The target was a bacterial HicB-like antitoxin of toxin-antitoxin system domain-containing protein.

Target sequence: MRTIVIVIERAGKNYSAYAPELPGCIATGSTAAEAEANMRKAVELHLEGMAEDGILTDKTSEVMIRRINVAAR

Starting antibody Fv, numbered sequentially along each chain: VH: QVQLVQSGGEVKKPGASVKVSCKASGYSFISLIISWVRQAPGQGLEWMGWIDAYNGRTNYEQKFQGRVTMTTDTSTGTAYMELRSLTSDDTAVYYCARTGQFVISSNGRYSTFVWGQGTTVTVSS VL: DIQLTQSPDSLAVSLGERATINCKSSQSLYFSSYKVNRLAWYQQKPGQPPKLLIYWASTRDSGVPDRFSGSGSGTDFTLTISSLQAEDVAVYYCQQYTQNTETFGGGTKVDIK

Folding the sequences together gives this model.
């Protein structure tokens, strides 16, 4: 099992998803939930593809997500 | 909607270096893997390598290993290709491209292919 | 490294007739994870960047006329122009695109006979 960070953002009328750890792994959806579901499929396929191409490593990602509160001007 | 816009043509002398830029623009975030492909006059397309913009990893075609450096500036969404020790054999149009980008969407599966407009590099004495 | 060999190097075809271009890969391009062949076809006219015609060996890109079709699997692939038009005079390239590398065929020049 692997933990992969994904980002979902509004893209016009749709939602777009990507993974900072997996460049080229992209999904879209008409809702954020749909984009997330499609992104799960995309990540699984992308990792299988990297294994098939012989470029998948066991190295664990060091990507971290934090929310911070800041003063805005 | 994604576009790749390259820097203008350059004329260089043998022994010099050239650095071509490729700026990505558009509404949606698209993969940060950028390939560089060149085409000498009257010749076919020649893949030079790619760069992963998030982590800076590169994969250079063997012919260019040691002479090429690919970099990115993620704050501007720009990829760069620098080719050193130029000779007349390096006269070509240089393209940046994102080819074969697999996408899963509500409407099914597809791949996207985006090419820059090309940058002509002329190497002459 | 995956090598792509296109044949023929050049081809002259009468208007309205069929043009056939072959691309052979040194290794299978079938990607079992996605169940597709990672082979694309491009058209290139003088002074222009390559224009995508076909991806996944047989899927036409949006806006590409129906007369262009791709077929084949594994190592042997074909681009067919069913009824050659004047605007189809160009050089055609096949491309493989794994997640690791990319390779182009040597090109096939198509002319009107």
């Amino acid at each position: 099992m692997r933990t992969i960070v994904i980002v979902i953002e509004r893209a016009g009328k749709n939602y777009s998803a990507y993974a900072p750890e997996l460049p080229g792994c992209i999904a879209t959806g008409s809702t954020a939930a749909e984009a997330e579901a499609n992104m799960r499929k995309a990540v699984e396929l992308h990792l299988e593809g990297m294994a098939e191409d012989g470029i998948l490593t066991d190295k664990t990602s060091e990507v971290m997500i934090r929310r911070i509160n800041v003063a805005a001007r | 909607q994604v576009q790749l816009v390259q820097s203008g043509g350059e004329v260089k002398k043998p022994g010099a270096s050239v650095k071509v830029s490729c700026k990505a623009s558009g509404y949606s975030f698209i993969s940060l893997i950028i390939s560089w492909v060149r085409q000498a006059p009257g010749q076919g397309l020649e893949w030079m390598g790619w760069i992963d913009a998030y982590n800076g990893r590169t994969n250079y075609e063997q012919k260019f290993q040691g002479r090429v450096t690919m970099t990115t500036d993620t704050s501007t969404g720009t990829a760069y290709m620098e080719l050193r020790s130029l000779t007349s054999d390096d006269t070509a149009v240089y393209y940046c491209a994102r080819t074969g980008q697999f996408v899963i969407s509500s409407n099914g599966r597809y791949s996207t292919f985006v090419w820059g407009q090309g940058t002509t590099v002329t190497v002459s004495s | 490294d995956i090598q792509l060999t296109q044949s023929p190097d050049s081809l002259a075809v009468s208007l309205g007739e069929r043009a056939t271009i072959n691309c052979k890969s040194s290794q299978s391009l079938y990607f079992s994870s996605y169940k597709v062949n990672r082979l694309a076809w491009y058209q290139q006219k003088p002074g222009q960047p390559p224009k995508l015609l076909i991806y996944w060996a047989s899927t036409r890109d949006s806006g590409v006329p129906d007369r262009f079709s791709g077929s084949g699997s594994g190592t042997d692939f074909t681009l067919t122009i069913s009824s050659l038009q004047a605007e189809d005079v160009a050089v055609y390239y096949c491309q493989q695109y794994t997640q690791n590398t990319e390779t182009f065929g040597g090109g096939t020049k198509v002319d009107i006979k």

All structures and binding effects here were computed, and none was tested by experiment.

## Trial 1

The first changes were heavy-chain S31L + light-chain Y30V. The serine grazed target P23, G24 and I26, and the tyrosine brushed target E52. Computed binding went down, and the starting design remained the parent sequence. The variant could not be placed reliably, leaving the cause unclear.

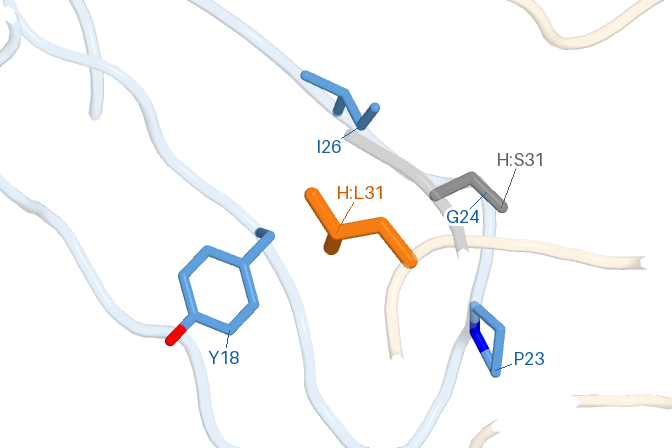
Heavy-chain S31L near target Y18, P23, G24 and I26, with the old side chain gray, the new one orange and target residues blue. Throughout, dashed lines are the polar contacts of just the one model drawn; the text follows the consensus of the predictions, so the two can differ.

## Trial 2

This trial combined heavy-chain S106P with light-chain S33V + N100R. S106 hydrogen-bonded to target E34 and the target S30 backbone, S33 hydrogen-bonded to target E52, and N100 rested against target I55. The variant scored below the parent sequence and was dropped. Its position was uncertain, but losing both serine hydroxyls may have cost hydrogen bonds.

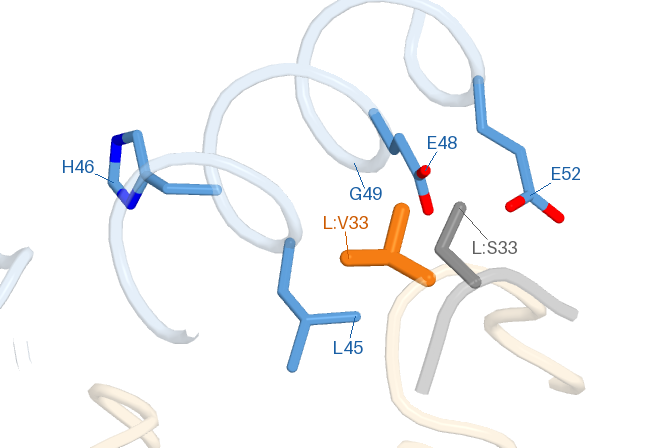
Light-chain S33V, overlaid on the earlier pose, near target E48, G49 and E52.

## Trial 3

Heavy-chain S106D alone replaced the CDR-H3 serine that bonded to target S30 and E34. It was predicted to stabilize the complex and entered the parent sequence. The aspartate kept the bond to the target S30 backbone, added bonds to target S30 and N38, and lay against target G29 and E34. These gains probably outweighed both the nearby negative charge of E34 and a lost bond from light-chain Q99 to the target M50 backbone.

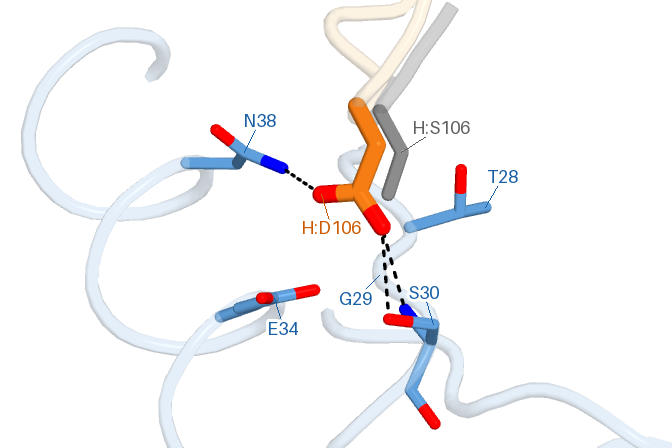
Heavy-chain S106D among target G29, S30, E34 and N38.

## Trial 4

Heavy-chain S28A + light-chain F31D altered a serine touching target Y18 and a ring lying over target G49, E52 and D53. The pair was predicted to bind worse and was discarded. No dependable structure emerged, though an aspartate facing two acidic residues would be expected to repel them.

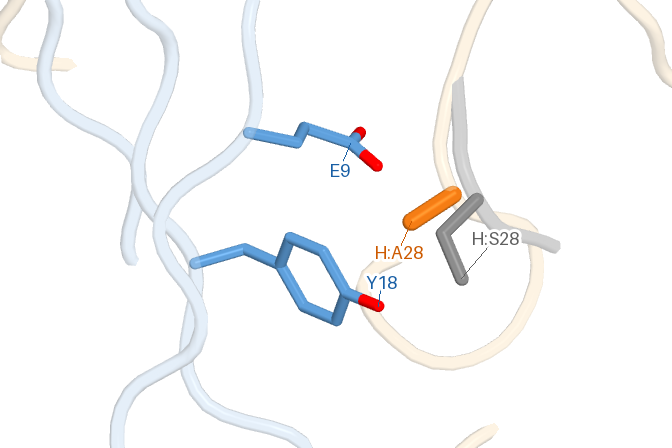
Heavy-chain S28A, overlaid on the earlier pose, near target E9 and Y18.

## Trial 5

In heavy-chain L32M + S105P, the leucine had no consistent target contact and the serine only skimmed target T28 and N38. Computed binding fell sharply, so the parent sequence stood. The binding geometry was unresolved. Proline may have distorted CDR-H3 beside heavy-chain I104, whose backbone paired with a target strand.

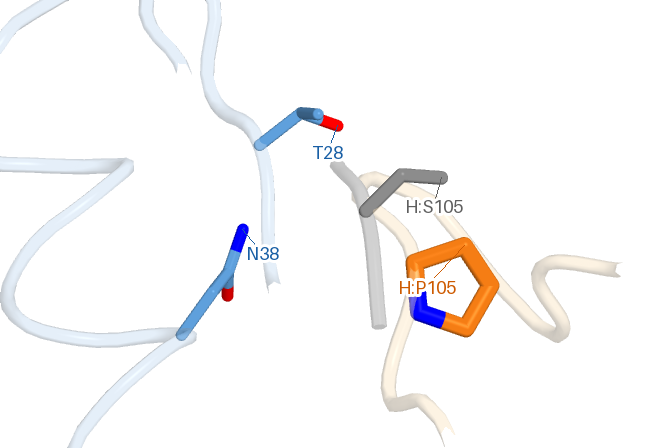
Heavy-chain S105P near target T28 and N38.

## Trial 6

Light-chain S33K + R38K + N100I changed a hydrogen-bond partner of target E52, a salt-bridge partner of target D53 and a neighbor of target I55, respectively. The variant scored far below the parent sequence and was rejected. It had no trustworthy placement, but the result suggested that positive charge alone could not replace specific bonds to this acidic patch.

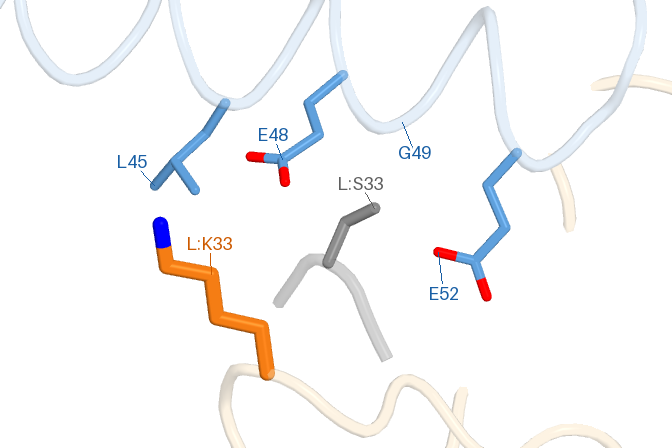
Light-chain S33K, overlaid on the earlier pose, near target E48, G49 and E52.

## Trial 7

Heavy-chain Y27L + S105D were joined by light-chain Y34P. Y27 made no lasting target contact, S105 brushed target T28 and N38, and Y34 touched target L45 while bonding to the target H46 backbone. The set was predicted to destabilize the complex and was not kept. The new contacts could not be established, although proline might have bent CDR-L1 away from the target helix.

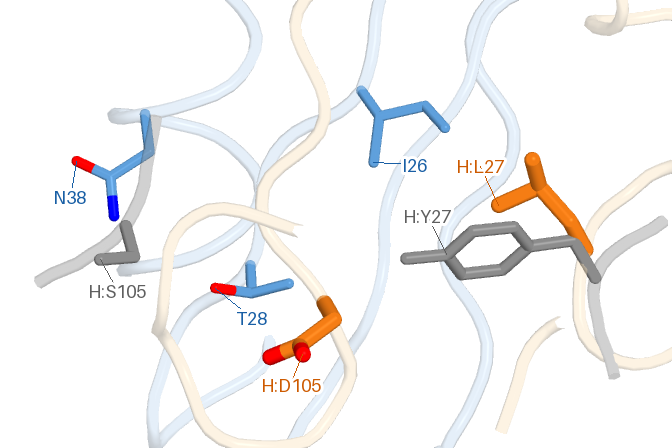
Heavy-chain Y27L + S105D, overlaid on the earlier pose, with target I26, T28 and N38.

## Trial 8

Next came heavy-chain S31V + D106Q with light-chain R38K. S31 now touched target Y18 and shared a backbone bond with target G24, D106 bonded to target S30 and N38, and R38 paired with target D53. Predicted binding was much worse, and the parent sequence stayed. With three polar contact sites altered and no reliable structure, no single change could be blamed.

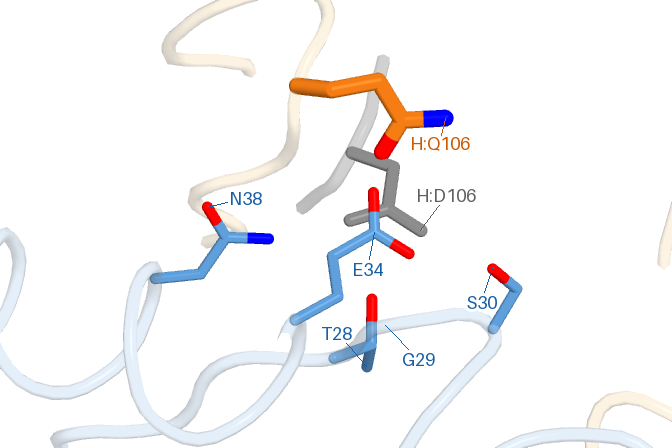
Heavy-chain D106Q among target G29, S30, E34 and N38.

## Trial 9

Heavy-chain L32F was combined with light-chain S32G + Y34R. The leucine had no regular target partner, the serine bonded to target E52, and the tyrosine contacted target L45 and H46. Computed binding dropped steeply, and the changes were abandoned. The arrangement was uncertain, but charged arginine may have been a poor partner for nonpolar L45.

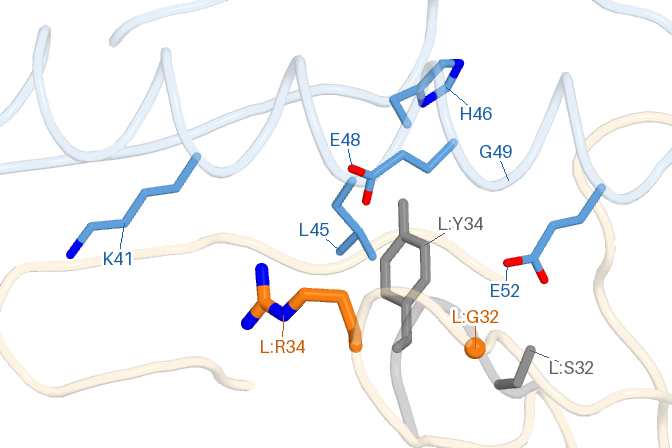
Light-chain Y34R + S32G near target L45, H46 and E52.

## Trial 10

Heavy-chain F102L + I104V shrank two hydrophobic CDR-H3 residues. F102 leaned on target L45, while I104 made backbone bonds with target I26 and T28 and nestled against target N38, K41 and A42. The pair scored above the parent sequence and was adopted. V104 retained the backbone bonds and the N38 and A42 contacts, while L102 lightly touched target G24 and I26. Light-chain Y34 lost its bond to target H46. The contacts did not explain the gain, though smaller side chains may have let the loop settle more easily.

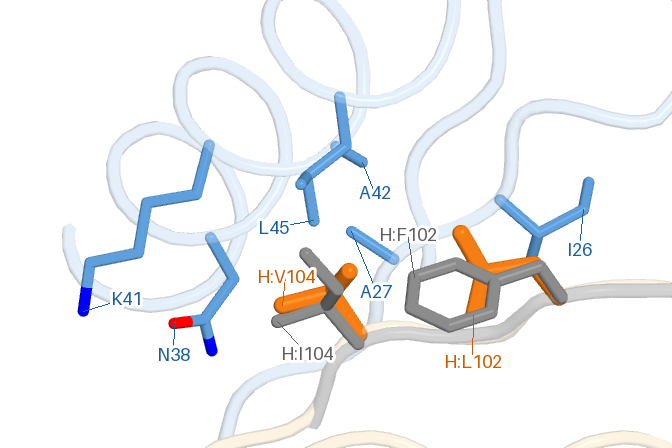
Heavy-chain I104V + F102L with target I26, N38, K41, A42 and L45.

## Trial 11

Light-chain S32R + Y34L + Q99R replaced residues that bonded to target E52, touched target L45 and touched target I55, respectively. Computed binding went up, and all three were carried forward. R32 lay along E52 and kept its backbone bond, L34 preserved the L45 contact, and R99 hydrogen-bonded to target H46 and, through its own backbone, to target D53. Heavy-chain V103 lost contact with target I26, as did light-chain F31 with D53. The new bonds and added positive charge near an acidic helix plausibly helped, but no change was tested alone.

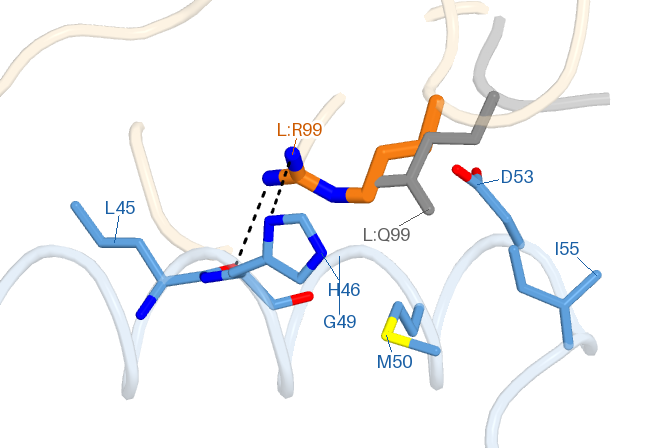
Light-chain Q99R near target H46, D53 and I55.

## Trial 12

Heavy-chain Y54F + R109N changed a ring touching target P20 and an arginine just reaching target L45. Computed binding was essentially unchanged, so the parent sequence was retained. F54 contacted P20 and target V63, N109 remained peripheral, and heavy-chain V103 regained target I26. Neither the hydroxyl nor the charge appeared essential.

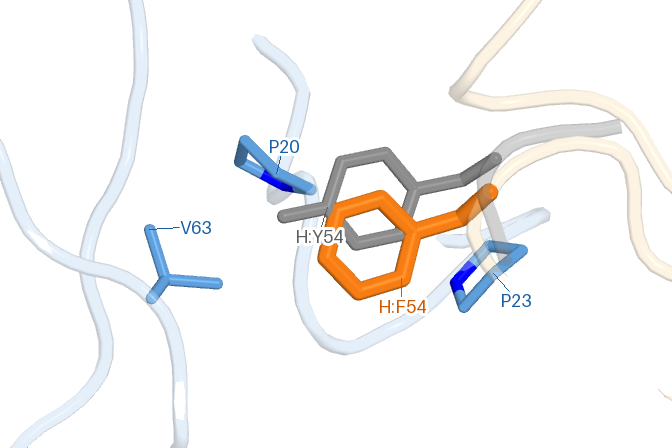
Heavy-chain Y54F near target P20, P23 and V63, with the old binder overlaid on the new pose.

## Trial 13

Heavy-chain R109Y + light-chain R32N replaced the arginine grazing target L45 and the one lying along target E52. The variant scored level with the parent sequence and was not adopted. Y109 settled against L45, while N32 kept only the backbone bond to E52. Either the effects cancelled or neither side chain mattered much.

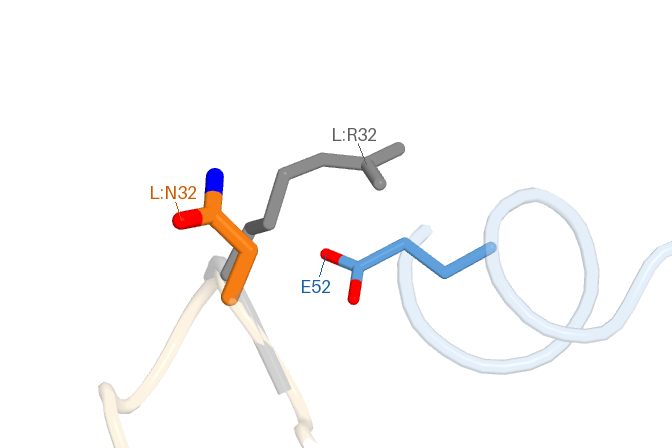
Light-chain R32N beside target E52.

## Trial 14

Heavy-chain V104M + light-chain R99L altered the valine paired with target I26 and T28 and the arginine bonded to target H46. The pair was predicted to bind worse and was set aside. M104 kept its backbone bonds and additionally reached target A27 and L45. L99 touched target H46, G49 and M50 but lost the H46 hydrogen bond. That loss, or crowding by methionine, may have outweighed the broader nonpolar contact.

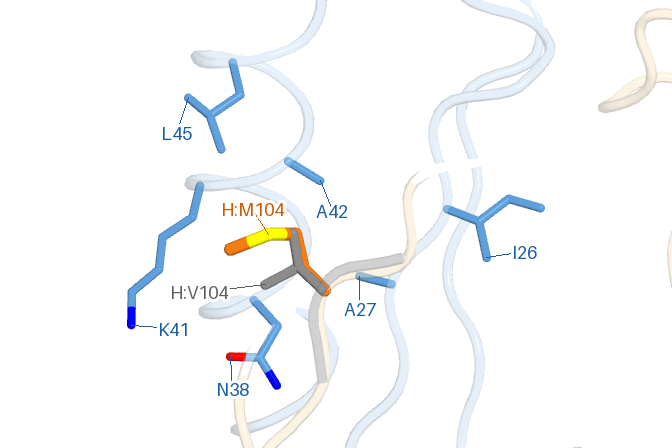
Heavy-chain V104M among target I26, A27, N38, K41, A42 and L45.

## Trial 15

Heavy-chain D52N neutralized a CDR-H2 aspartate resting against target P23. Predicted binding held about steady, and the parent sequence was kept. The asparagine only brushed P23, while heavy-chain Y54 gained contact with target E21. The charge at this position seemed to matter little.

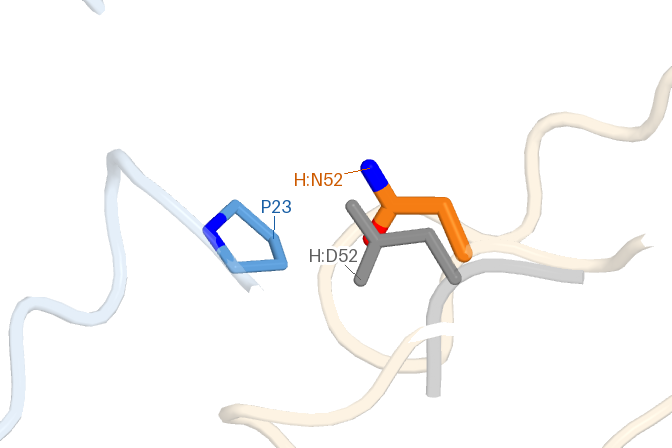
Heavy-chain D52N beside target P23, with the old binder overlaid on the new pose.

## Trial 16

Heavy-chain D106H + light-chain R99L replaced the hydrogen-bond partners of target S30 and N38 and of target H46, respectively. The variant scored far below the parent sequence and was discarded. H106 merely skimmed target T28, E34 and N38, and L99 again lacked the H46 bond. The larger drop than in trial 14, which shared R99L, suggested that histidine fitted poorly in the aspartate's polar site.

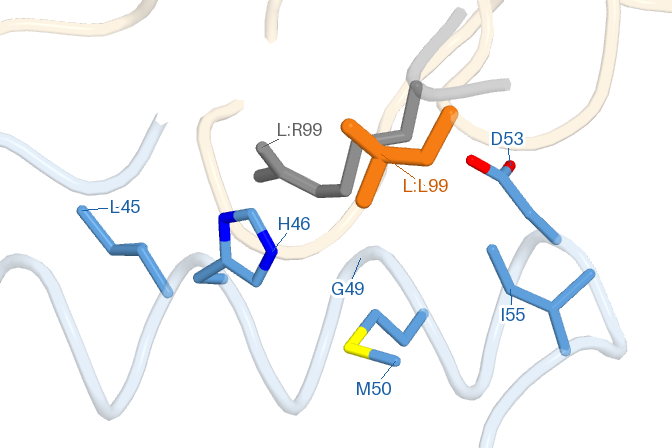
Light-chain R99L near target H46, G49, M50 and D53.

## Trial 17

Heavy-chain D106T came with light-chain R32G + R99L. D106 bonded to target S30 and N38, R32 lay along target E52, and R99 bonded to target H46. Computed binding went down, leaving the parent sequence in place. T106 bonded to target E34 and N38 but not S30, G32 kept just its backbone bond, and L99 made no bond to H46. Threonine's partial set of bonds may explain the milder loss than with histidine.

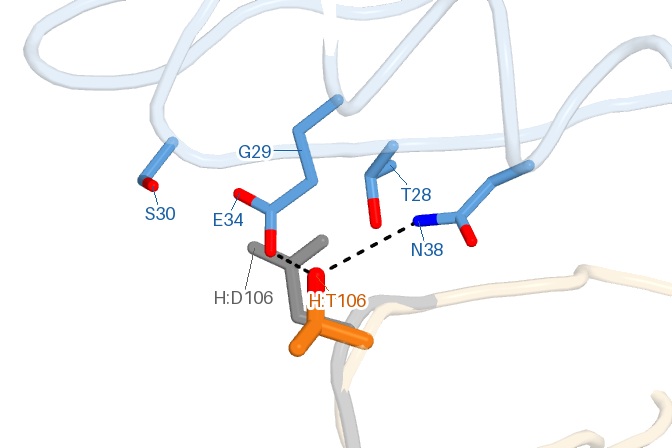
Heavy-chain D106T among target S30, E34 and N38.

## Trial 18

Heavy-chain R109I + S111L changed an arginine grazing target L45 and a serine without a stable target contact. The pair was predicted to stabilize the complex and joined the parent sequence. Neither new residue engaged the target appreciably. Heavy-chain V103 regained target I26 and light-chain F31 reached L45, while heavy-chain D52 and L102 lost their contacts with target P23 and L45, respectively. The benefit was probably indirect, perhaps through the shape of CDR-H3.

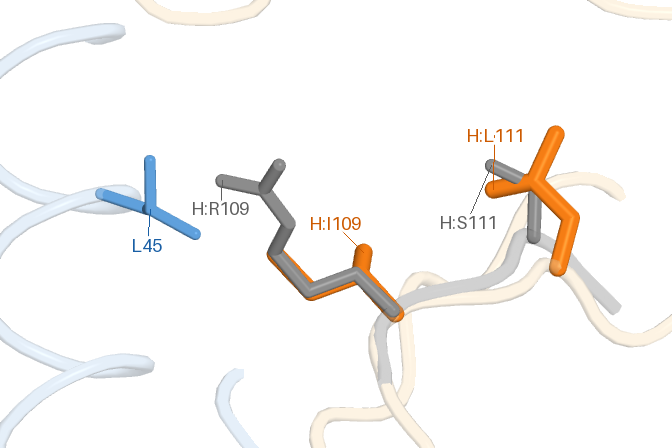
Heavy-chain R109I + S111L with target L45.

## Final design and target preferences

The best design carried heavy-chain F102L + I104V + S106D + R109I + S111L and light-chain S32R + Y34L + Q99R. It was predicted to bind far better than the starting design, with a confidently modeled interface.

Final sequence: VH: QVQLVQSGGEVKKPGASVKVSCKASGYSFISLIISWVRQAPGQGLEWMGWIDAYNGRTNYEQKFQGRVTMTTDTSTGTAYMELRSLTSDDTAVYYCARTGQLVVSDNGIYLTFVWGQGTTVTVSS VL: DIQLTQSPDSLAVSLGERATINCKSSQSLYFRSLKVNRLAWYQQKPGQPPKLLIYWASTRDSGVPDRFSGSGSGTDFTLTISSLQAEDVAVYYCQQYTRNTETFGGGTKVDIK

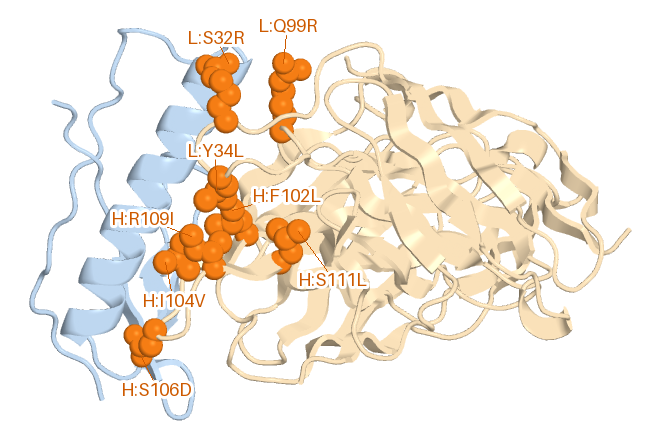
The whole final complex, with the target pale blue, the binder pale orange and side chains differing from the start as orange spheres.

On the heavy chain, the predictions favored a compact hydrophobic residue at 104, pairing its backbone with target T28 and fitting against target N38, K41 and A42. Aspartate at 106, bonded to target S30 and N38, was the only gain from a lone change. Heavy-chain Q101 bonded to target G24, while L32, I33, W50 and V103 covered target P23, G24 and I26. Leucine at 102 and aliphatic residues at 109 and 111 were favored in combinations, despite little direct contact.

On the light chain, the predictions favored nonpolar F31 and L34 against target L45, S33 bonding to target E48 and E52, and arginines at 38 and 99 engaging target D53. Position 32 bonded to E52 through its backbone and seemed more tolerant.

The predictions disfavored variants with proline in CDR-H3 or CDR-L1, replacements of heavy-chain D106, methionine at heavy-chain 104, aspartate at light-chain 31, lysine at light-chain 38 or leucine at light-chain 99. Each of these came with other changes, so their individual costs remained uncertain.